Binding a strand edge on an Impact N-terminal domain-containing protein

An exposed β-strand edge poses an awkward chemical problem: its backbone needs precisely placed hydrogen-bond partners, while the side chains around it mix hydrophobic surface with charges of both signs. Our 68-residue minibinder faced such a site on the Impact N-terminal domain-containing protein of candidate division Zixibacteria bacterium SM1_73. All structures and effects here came from computation, not experiment.

Target sequence: MRDNSPDEYLTIKDFARSKLKVKGSIFIATARSVSSEEEAKEWIKKISKEFFDAAHQCFAYKIKIDQSEIVKYGDAGEPRGTAGSPILSAIESEELSNVLVGVTRYFGGTKLGTGGLSRAYRQSAKAVLRDCEKVRKFVTAKVHFQFHISHTGRVNQVLKQFDCRILEKSYEENVTMRVEVRKNEFEKLKKELLELTNGQIKFIR

Starting binder: MSDENEFGRVELDGDRARFYISDEASGELDRIFRRYQAAMAGAEDWEERRAVAEKYAEEFLEEVEAEE

A model of the two together, with the target as the first chain:
């Protein structure tokens, strides 16, 4: 059965690194789960610093952002289309989102040609992704709200029912919370919180 | 091979679009994607989302061609 939920995606659980040698050249692939472009760019920078002496720092990433999806890729001085696109192809063949694959190349003295490079980059990316445990996740929405402390027990129960993650919580005259909930459950959660508090909940922007 | 060496491409998928942007592309492709995101947030049904996707896919392709 095909899963077409707009807020659901397959990604990797953690990270992996693998090494492939082709005609003396070394390809070091690093795969990371990422939840934003900012995070992906930070990992690209970190990988580039780790392998500062490498000839090429190629990458591709695919990120699900709300109802949208963006894909970025870079050849980093390799002939256009020989690195970024092959890496992306590996990500897509695994049907993954929210993943970055960087492939660092050390030149080994023997030229590979554009076809050879393309195959090597794709093969390197496929190898590292094969080593990754796959996990299904959901796109989330954030809800920021305030309620009288007398509702705390019932609010907490509803938050557990919806598998919410509490991001922030403060206690003053009222309880203020910022929580994360699966996007498809966002409207249901808001409705339940309103009903539970007899309308005495305030949603904050 | 299916992929050409381009600054970007876009695929329509039902009522959504998927945007592919090369590291070599100008920031204009990113700006088009951001406007698409904003418009999609305001779309209420399948037909509105499809219209948004088609509009921004066309705009994106025009920019890709202009950058070549």
């Amino acid at each position: 059965m095909r899963d077409n939920s707009p807020d659901e995606y397959l990604t990797i659980k953690d990270f992996a690194r693998s090494k492939l040698k082709v005609k003396g050249s070394i390809f070091i692939a690093t795969a990371r789960s990422v939840s934003s472009e900012e995070e992906a760019k930070e990992w690209i920078k970190k990988i580039s610093k780790e392998f500062f002496d490498a000839a090429h720092q190629c990458f591709a990433y695919k990120i699900k952002i709300d109802q949208s999806e963006i894909v970025k890729y870079g050849d980093a001085g390799e002939p256009r289309g020989t690195a970024g696109s092959p890496i992306l192809s590996a990500i897509e063949s695994e049907e993954l989102s929210n993943v970055l694959v960087g492939v660092t190349r050390y030149f080994g003295g023997t030229k590979l040609g554009t076809g050879g490079l393309s195959r090597a980059y794709r093969q390197s990316a496929k190898a590292v992704l094969r080593d990754c445990e796959k996990v299904r996740k959901f796109v989330t929405a954030k809800v920021h709200f305030q309620f009288h402390i007398s509702h705390t027990g019932r609010v907490n129960q509803v938050l557990k029912q919806f598998d919410c993650r509490i991001l922030e919580k403060s206690y003053e005259e009222n309880v203020t919370m910022r929580v994360e909930v699966r996007k498809n459950e966002f409207e249901k959660l808001k409705k339940e919180l309103l009903e539970l508090t007899n309308g005495q909940i305030k949603f904050i922007r | 091979m299916s992929d050409e060496n381009e600054f970007g491409r876009v695929e329509l998928d039902g009522d959504r679009a998927r945007f592919y942007i090369s590291d070599e592309a100008s920031g204009e492709l990113d700006r088009i994607f951001r406007r698409y995101q904003a418009a999609m947030a305001g779309a209420e049904d399948w037909e509105e989302r499809r219209a948004v996707a088609e509009k921004y896919a066309e705009e994106f392709l025009e920019e890709v061609e202009a950058e070549e």

The binder's second strand paired with the target's Val71 and Tyr73, and its first helix lay across the target's Ile70. Each variant was built on, and compared with, the best design so far, called the reference.

The first variant combined N5S, R16S, F19N and D30F. In the binder, Asn5 had no steady contact, Arg16 and Phe19 hydrogen-bonded to the backbone of target Gln67 and Val71 respectively, and Asp30 formed a salt bridge with target Lys72. With these changes in the binder, predicted affinity fell sharply. No reliable pose emerged, and the damage could not be assigned to any one change.

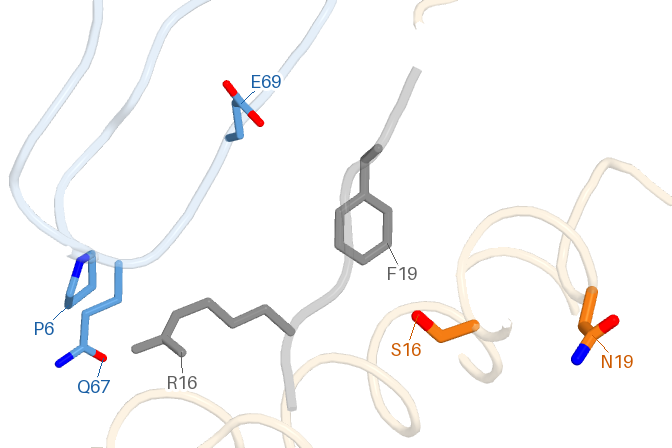
R16S and F19N laid onto the reference pose near target Pro6, Gln67 and Glu69, with old side chains gray, new ones orange and target residues blue. Dashes in these pictures mark polar contacts in a single prediction; a bond that most other predictions lack is treated as absent in the text.

F33Q replaced a first-helix ring that lay against target Ser68, Glu69 and Ile70. The computed verdict was neutral, and the reference stayed. Gln33 kept only the Ile70 contact; the contacts do not explain why shedding the others cost so little.

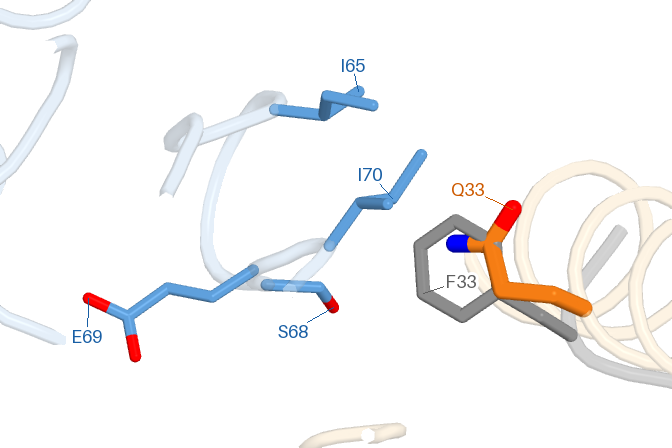
F33Q beside target Ile65, Ser68, Glu69 and Ile70.

D23T altered the loop residue just past the pairing strand, which touched target Phe59 and Gly74 and shared a backbone hydrogen bond with target Tyr73. This variant was predicted to be far less able to bind. It could not be placed with confidence, perhaps because a β-branched side chain disfavored the local backbone shape.

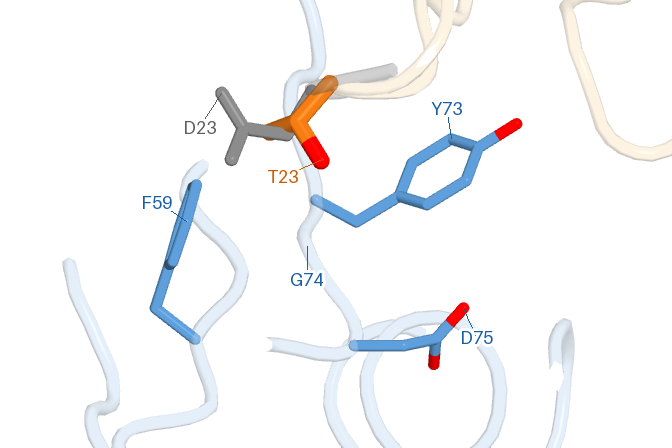
D23T laid onto the reference pose near target Phe59, Tyr73, Gly74 and Asp75.

R18K came with F33K. On the pairing strand, Arg18 had touched target Val71 and formed a salt bridge with target Glu69, while Phe33 covered the patch around target Ile70. With both lysines in place, modelled affinity fell. Lys18 merely rested on Glu69. Lys33 still touched Ile70 and paired with target Glu37, but binder Arg34 lost its own bridge there, so the new ion pair probably added little.

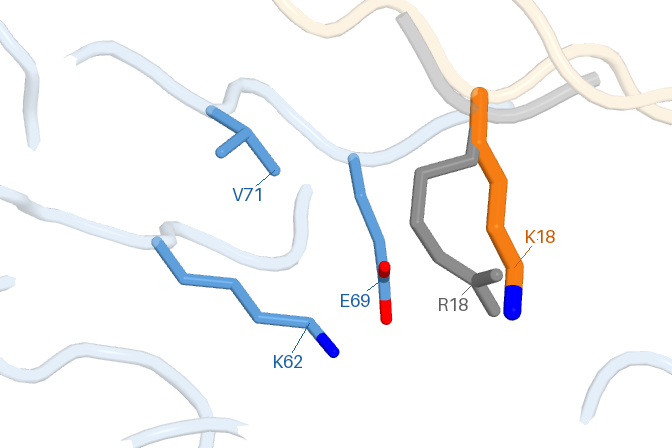
R18K near target Lys62, Glu69 and Val71.

The next variant joined R18K to E24D, F33W and Q37L. Arg18 and Phe33 began with those same contacts, while the binder's loop residue Glu24 paired with target Arg80 and its helical Gln37 grazed target Ile65 and Ser68. The predicted verdict was strongly favorable, and all four changes entered the reference.

Trp33 retained the phenylalanine's contacts, reached target Ile65 and hydrogen-bonded to target Glu37. Leu37 also settled on Ile65, and binder Tyr36 gained a hydrogen bond to target Ser68. Asp24 kept the salt bridge, and Lys18 again rested on Glu69. An indole offers both a broad nonpolar face and a donor, which plausibly suited isoleucines bordered by a carboxylate, although no change was isolated.

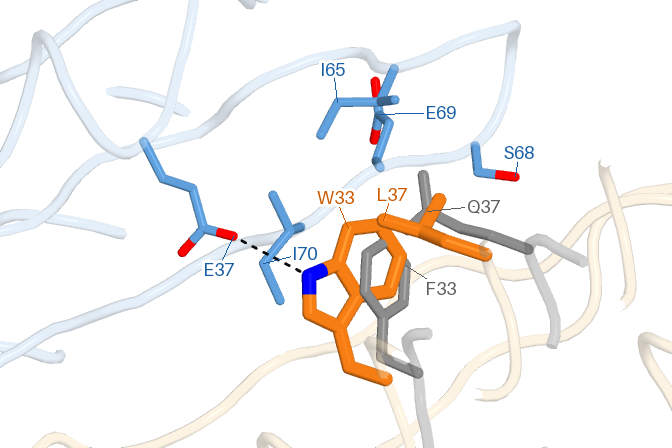
F33W and Q37L with target Glu37, Ile65, Ser68, Glu69 and Ile70.

S22A and R50K changed a strand serine lying against target Tyr73 and a second-helix arginine with no steady contact. This variant was expected to be better able to bind, and it became the reference. Ala22 stayed on the ring, Lys50 remained uninvolved, and binder Asn5, Glu6 and Phe7 engaged target Arg80. A methyl group may suit an aromatic face better than a hydroxyl, though either change could have contributed.

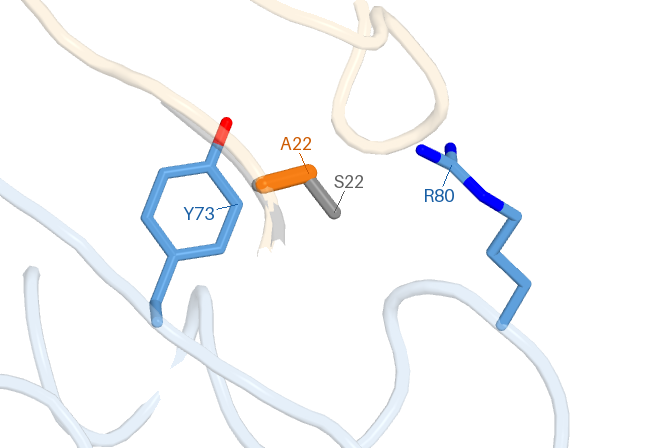
S22A near target Tyr73 and Arg80.

Y36F removed the first-helix hydroxyl that hydrogen-bonded to target Ser68. Predicted affinity dropped steeply. Phe36 still touched the serine but could not bond to it, and binder Tyr20 lost its hydrogen bond to target Glu92. New contacts along the pairing strand did not compensate, suggesting that the hydroxyl helped position the helix.

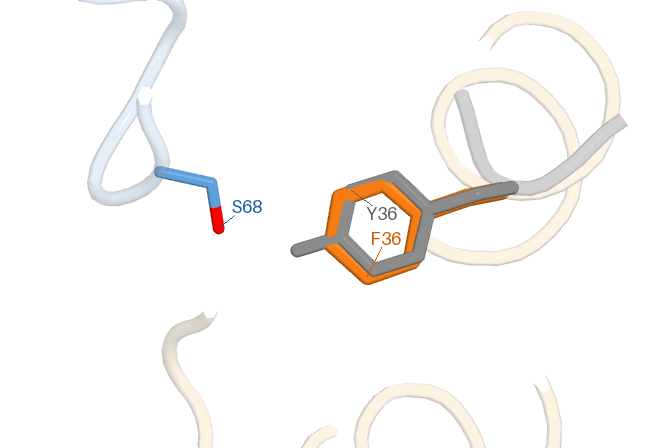
Y36F beside target Ser68.

W33K and M40Y replaced the indole spanning target Ile65, Ile70 and Glu37, and a methionine in the same helix with no steady contact. The computed verdict was strongly unfavorable. No dependable pose remained, as might follow from putting a flexible cation over the isoleucines.

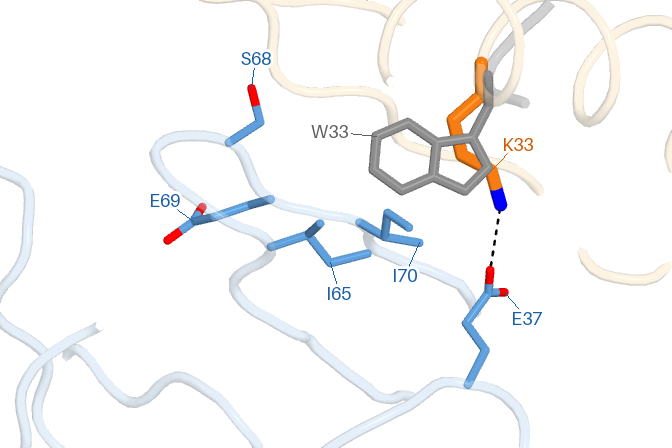
W33K laid onto the reference pose near target Glu37, Ile65, Ser68, Glu69 and Ile70.

M40Y was then paired with V64A in the second helix; neither original residue touched the target steadily. The variant was predicted to be about as able to bind, and was not kept. Tyr40 reached target Asp66 without evident benefit, and Ala64 stayed clear. This tolerance pointed to W33K as the likelier cause of the preceding collapse.

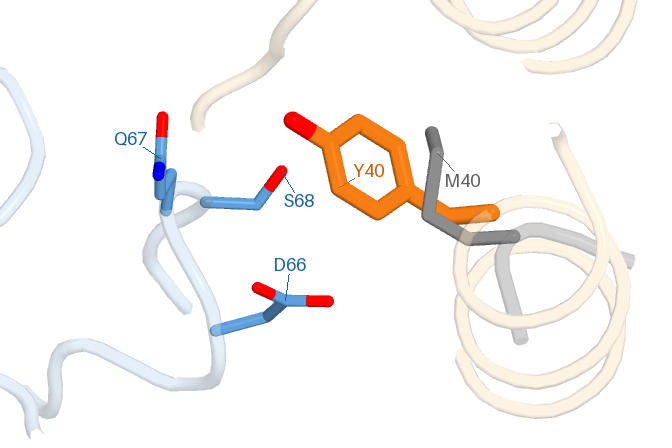
M40Y near target Asp66, Gln67 and Ser68.

D45T changed a loop residue between the binder's helices that had no steady target contact. Modelled affinity rose, and the change was carried forward. Thr45 made no steady contact either, and the small shifts elsewhere did not explain the gain; an effect on the binder's own fold or charge was possible.

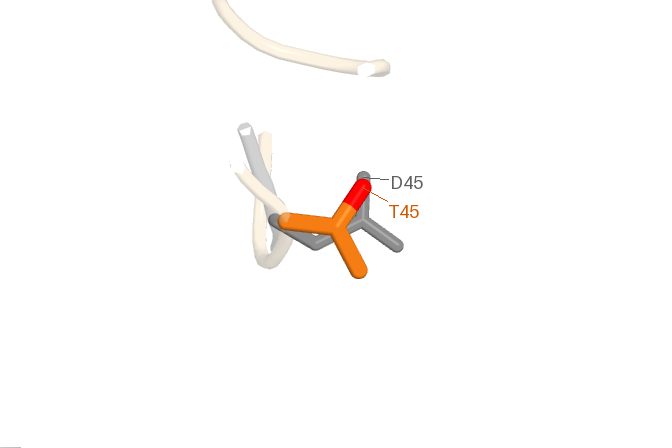
D45T, with no target residue close enough to be drawn.

A22G removed the methyl group resting on target Tyr73. The predicted verdict was unfavorable. Gly22 scarcely reached the ring, and binder Asn5 and Glu6 lost their backbone bonds to target Arg80. Glycine probably both left a gap and loosened the strand.

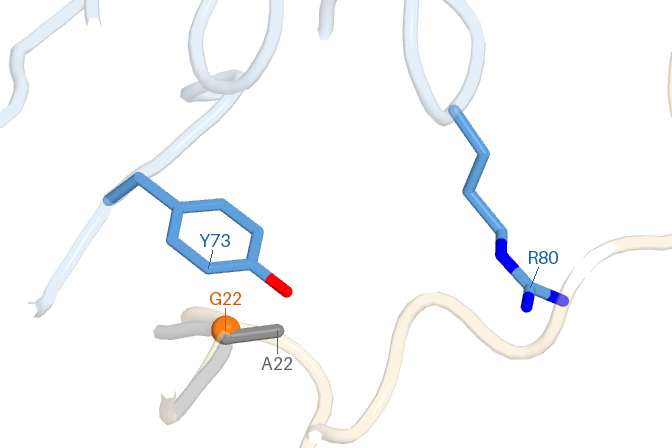
A22G near target Tyr73 and Arg80.

G8L, D15N, I21T and R34T came together. The binder's Gly8, in its first strand, had no steady contact, and its loop residue Asp15 brushed the target's N-terminus. Ile21 lay on target Ile70 and Lys72 while pairing with Val71, and Arg34 bridged to target Glu37. The variant was expected to be much less able to bind. Its pose was uncertain; lost hydrophobic packing, a lost salt bridge and crowding at the former glycine were all plausible causes.

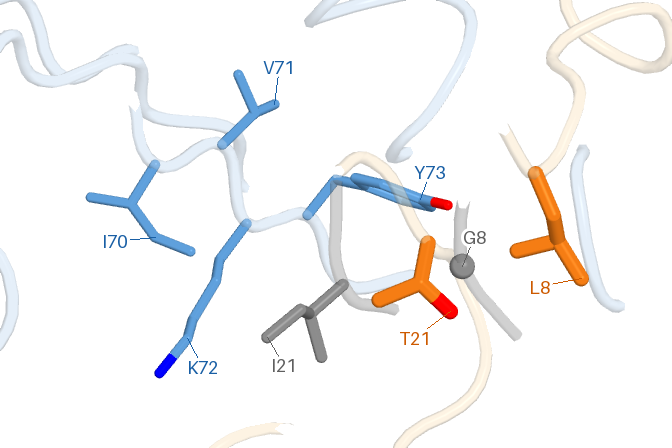
I21T and G8L laid onto the reference pose near target Ile70, Val71, Lys72 and Tyr73.

L37Y enlarged a first-helix residue that by then only grazed target Ile65. Predicted affinity fell heavily. Tyr37 touched target Ile65 and Ser68 and hydrogen-bonded to Asp66, but binder Arg16 lost its salt bridge to that aspartate and its packing on target Gln67. The larger ring seemed to make its contacts at the expense of better ones.

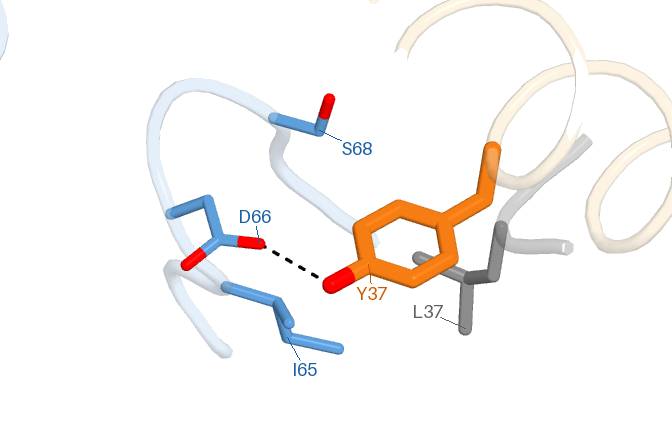
L37Y with target Ile65, Asp66 and Ser68.

D23Q returned to the loop aspartate against target Phe59, Tyr73 and Gly74. The computed verdict was unfavorable. Gln23 kept the same packing and backbone bond, so the contacts offered no explanation. Taken with D23T, this suggested that aspartate's short, charged side chain suited the loop itself.

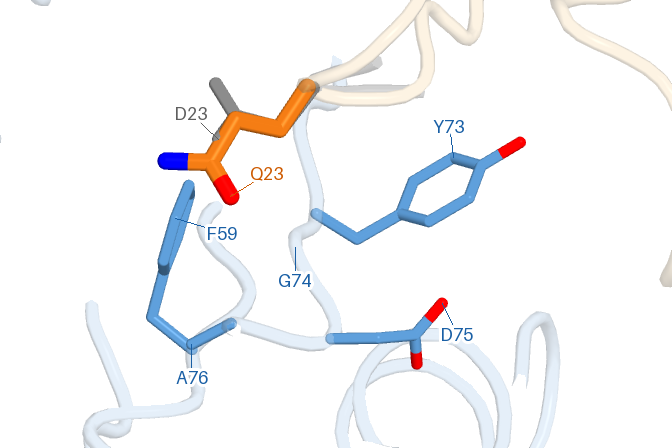
D23Q near target Phe59, Tyr73, Gly74, Asp75 and Ala76.

E4L, K18D, D24Q and L37V were made together. In the binder, Glu4 had skimmed target Arg80, Gly81 and Ser85, Lys18 rested on target Glu69, Asp24 paired with target Arg80, and Leu37 grazed target Ile65. The variant was predicted to be far less able to bind. The pose shifted: Leu4 had no steady contact, Val37 hardly met Ile65, and Gln24 gave up the salt bridge. Asp18 bonded to the backbone of Glu69 but set like charges side by side. Poorer electrostatics was a reasonable guess, though no single change could be blamed.

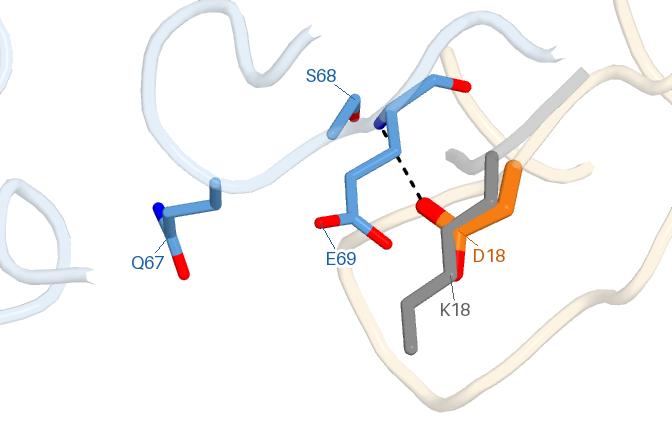
K18D beside target Gln67, Ser68 and Glu69.

The best design overall was the reference reached with D45T, carrying R18K, S22A, E24D, F33W, Q37L, D45T and R50K. It had a confidently modelled interface and was predicted to bind far better than the start.

Final binder: MSDENEFGRVELDGDRAKFYIADDASGELDRIWRRYLAAMAGAETWEERKAVAEKYAEEFLEEVEAEE

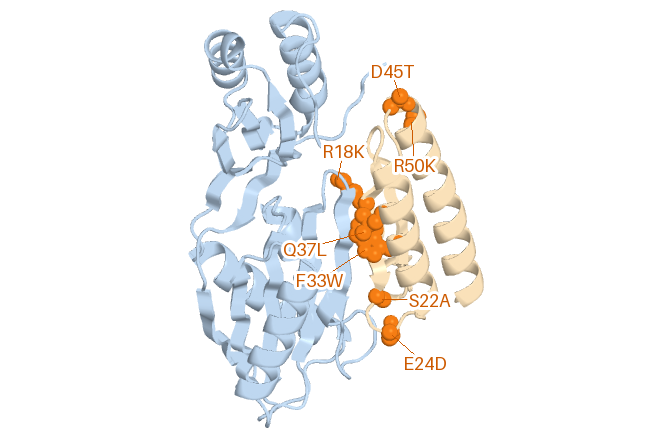
The final complex, with the target pale blue, the binder pale orange and side chains that differ from the start as orange spheres.

The predictions favored a binder whose residues 17 to 23 paired with the backbone of target Glu69, Val71 and Tyr73, with Ile21 on target Ile70, a small Ala22 on target Tyr73, and aspartate at binder position 23. On the helix, the clearest preference was for the Tyr36 hydroxyl at target Ser68; the best designs also placed Trp33 over the target's isoleucines, with a modest Leu37 alongside. Around the rim they kept complementary charges, with binder Arg16, Asp24, Asp30 and Arg34 facing target Asp66, Arg80, Lys72 and Glu37 respectively, though none was tested alone. The predictions argued against binder glycine at 22, threonine or glutamine at 23, phenylalanine at 36 and tyrosine at 37, and less certainly against lysine at 33 or an acid at 18.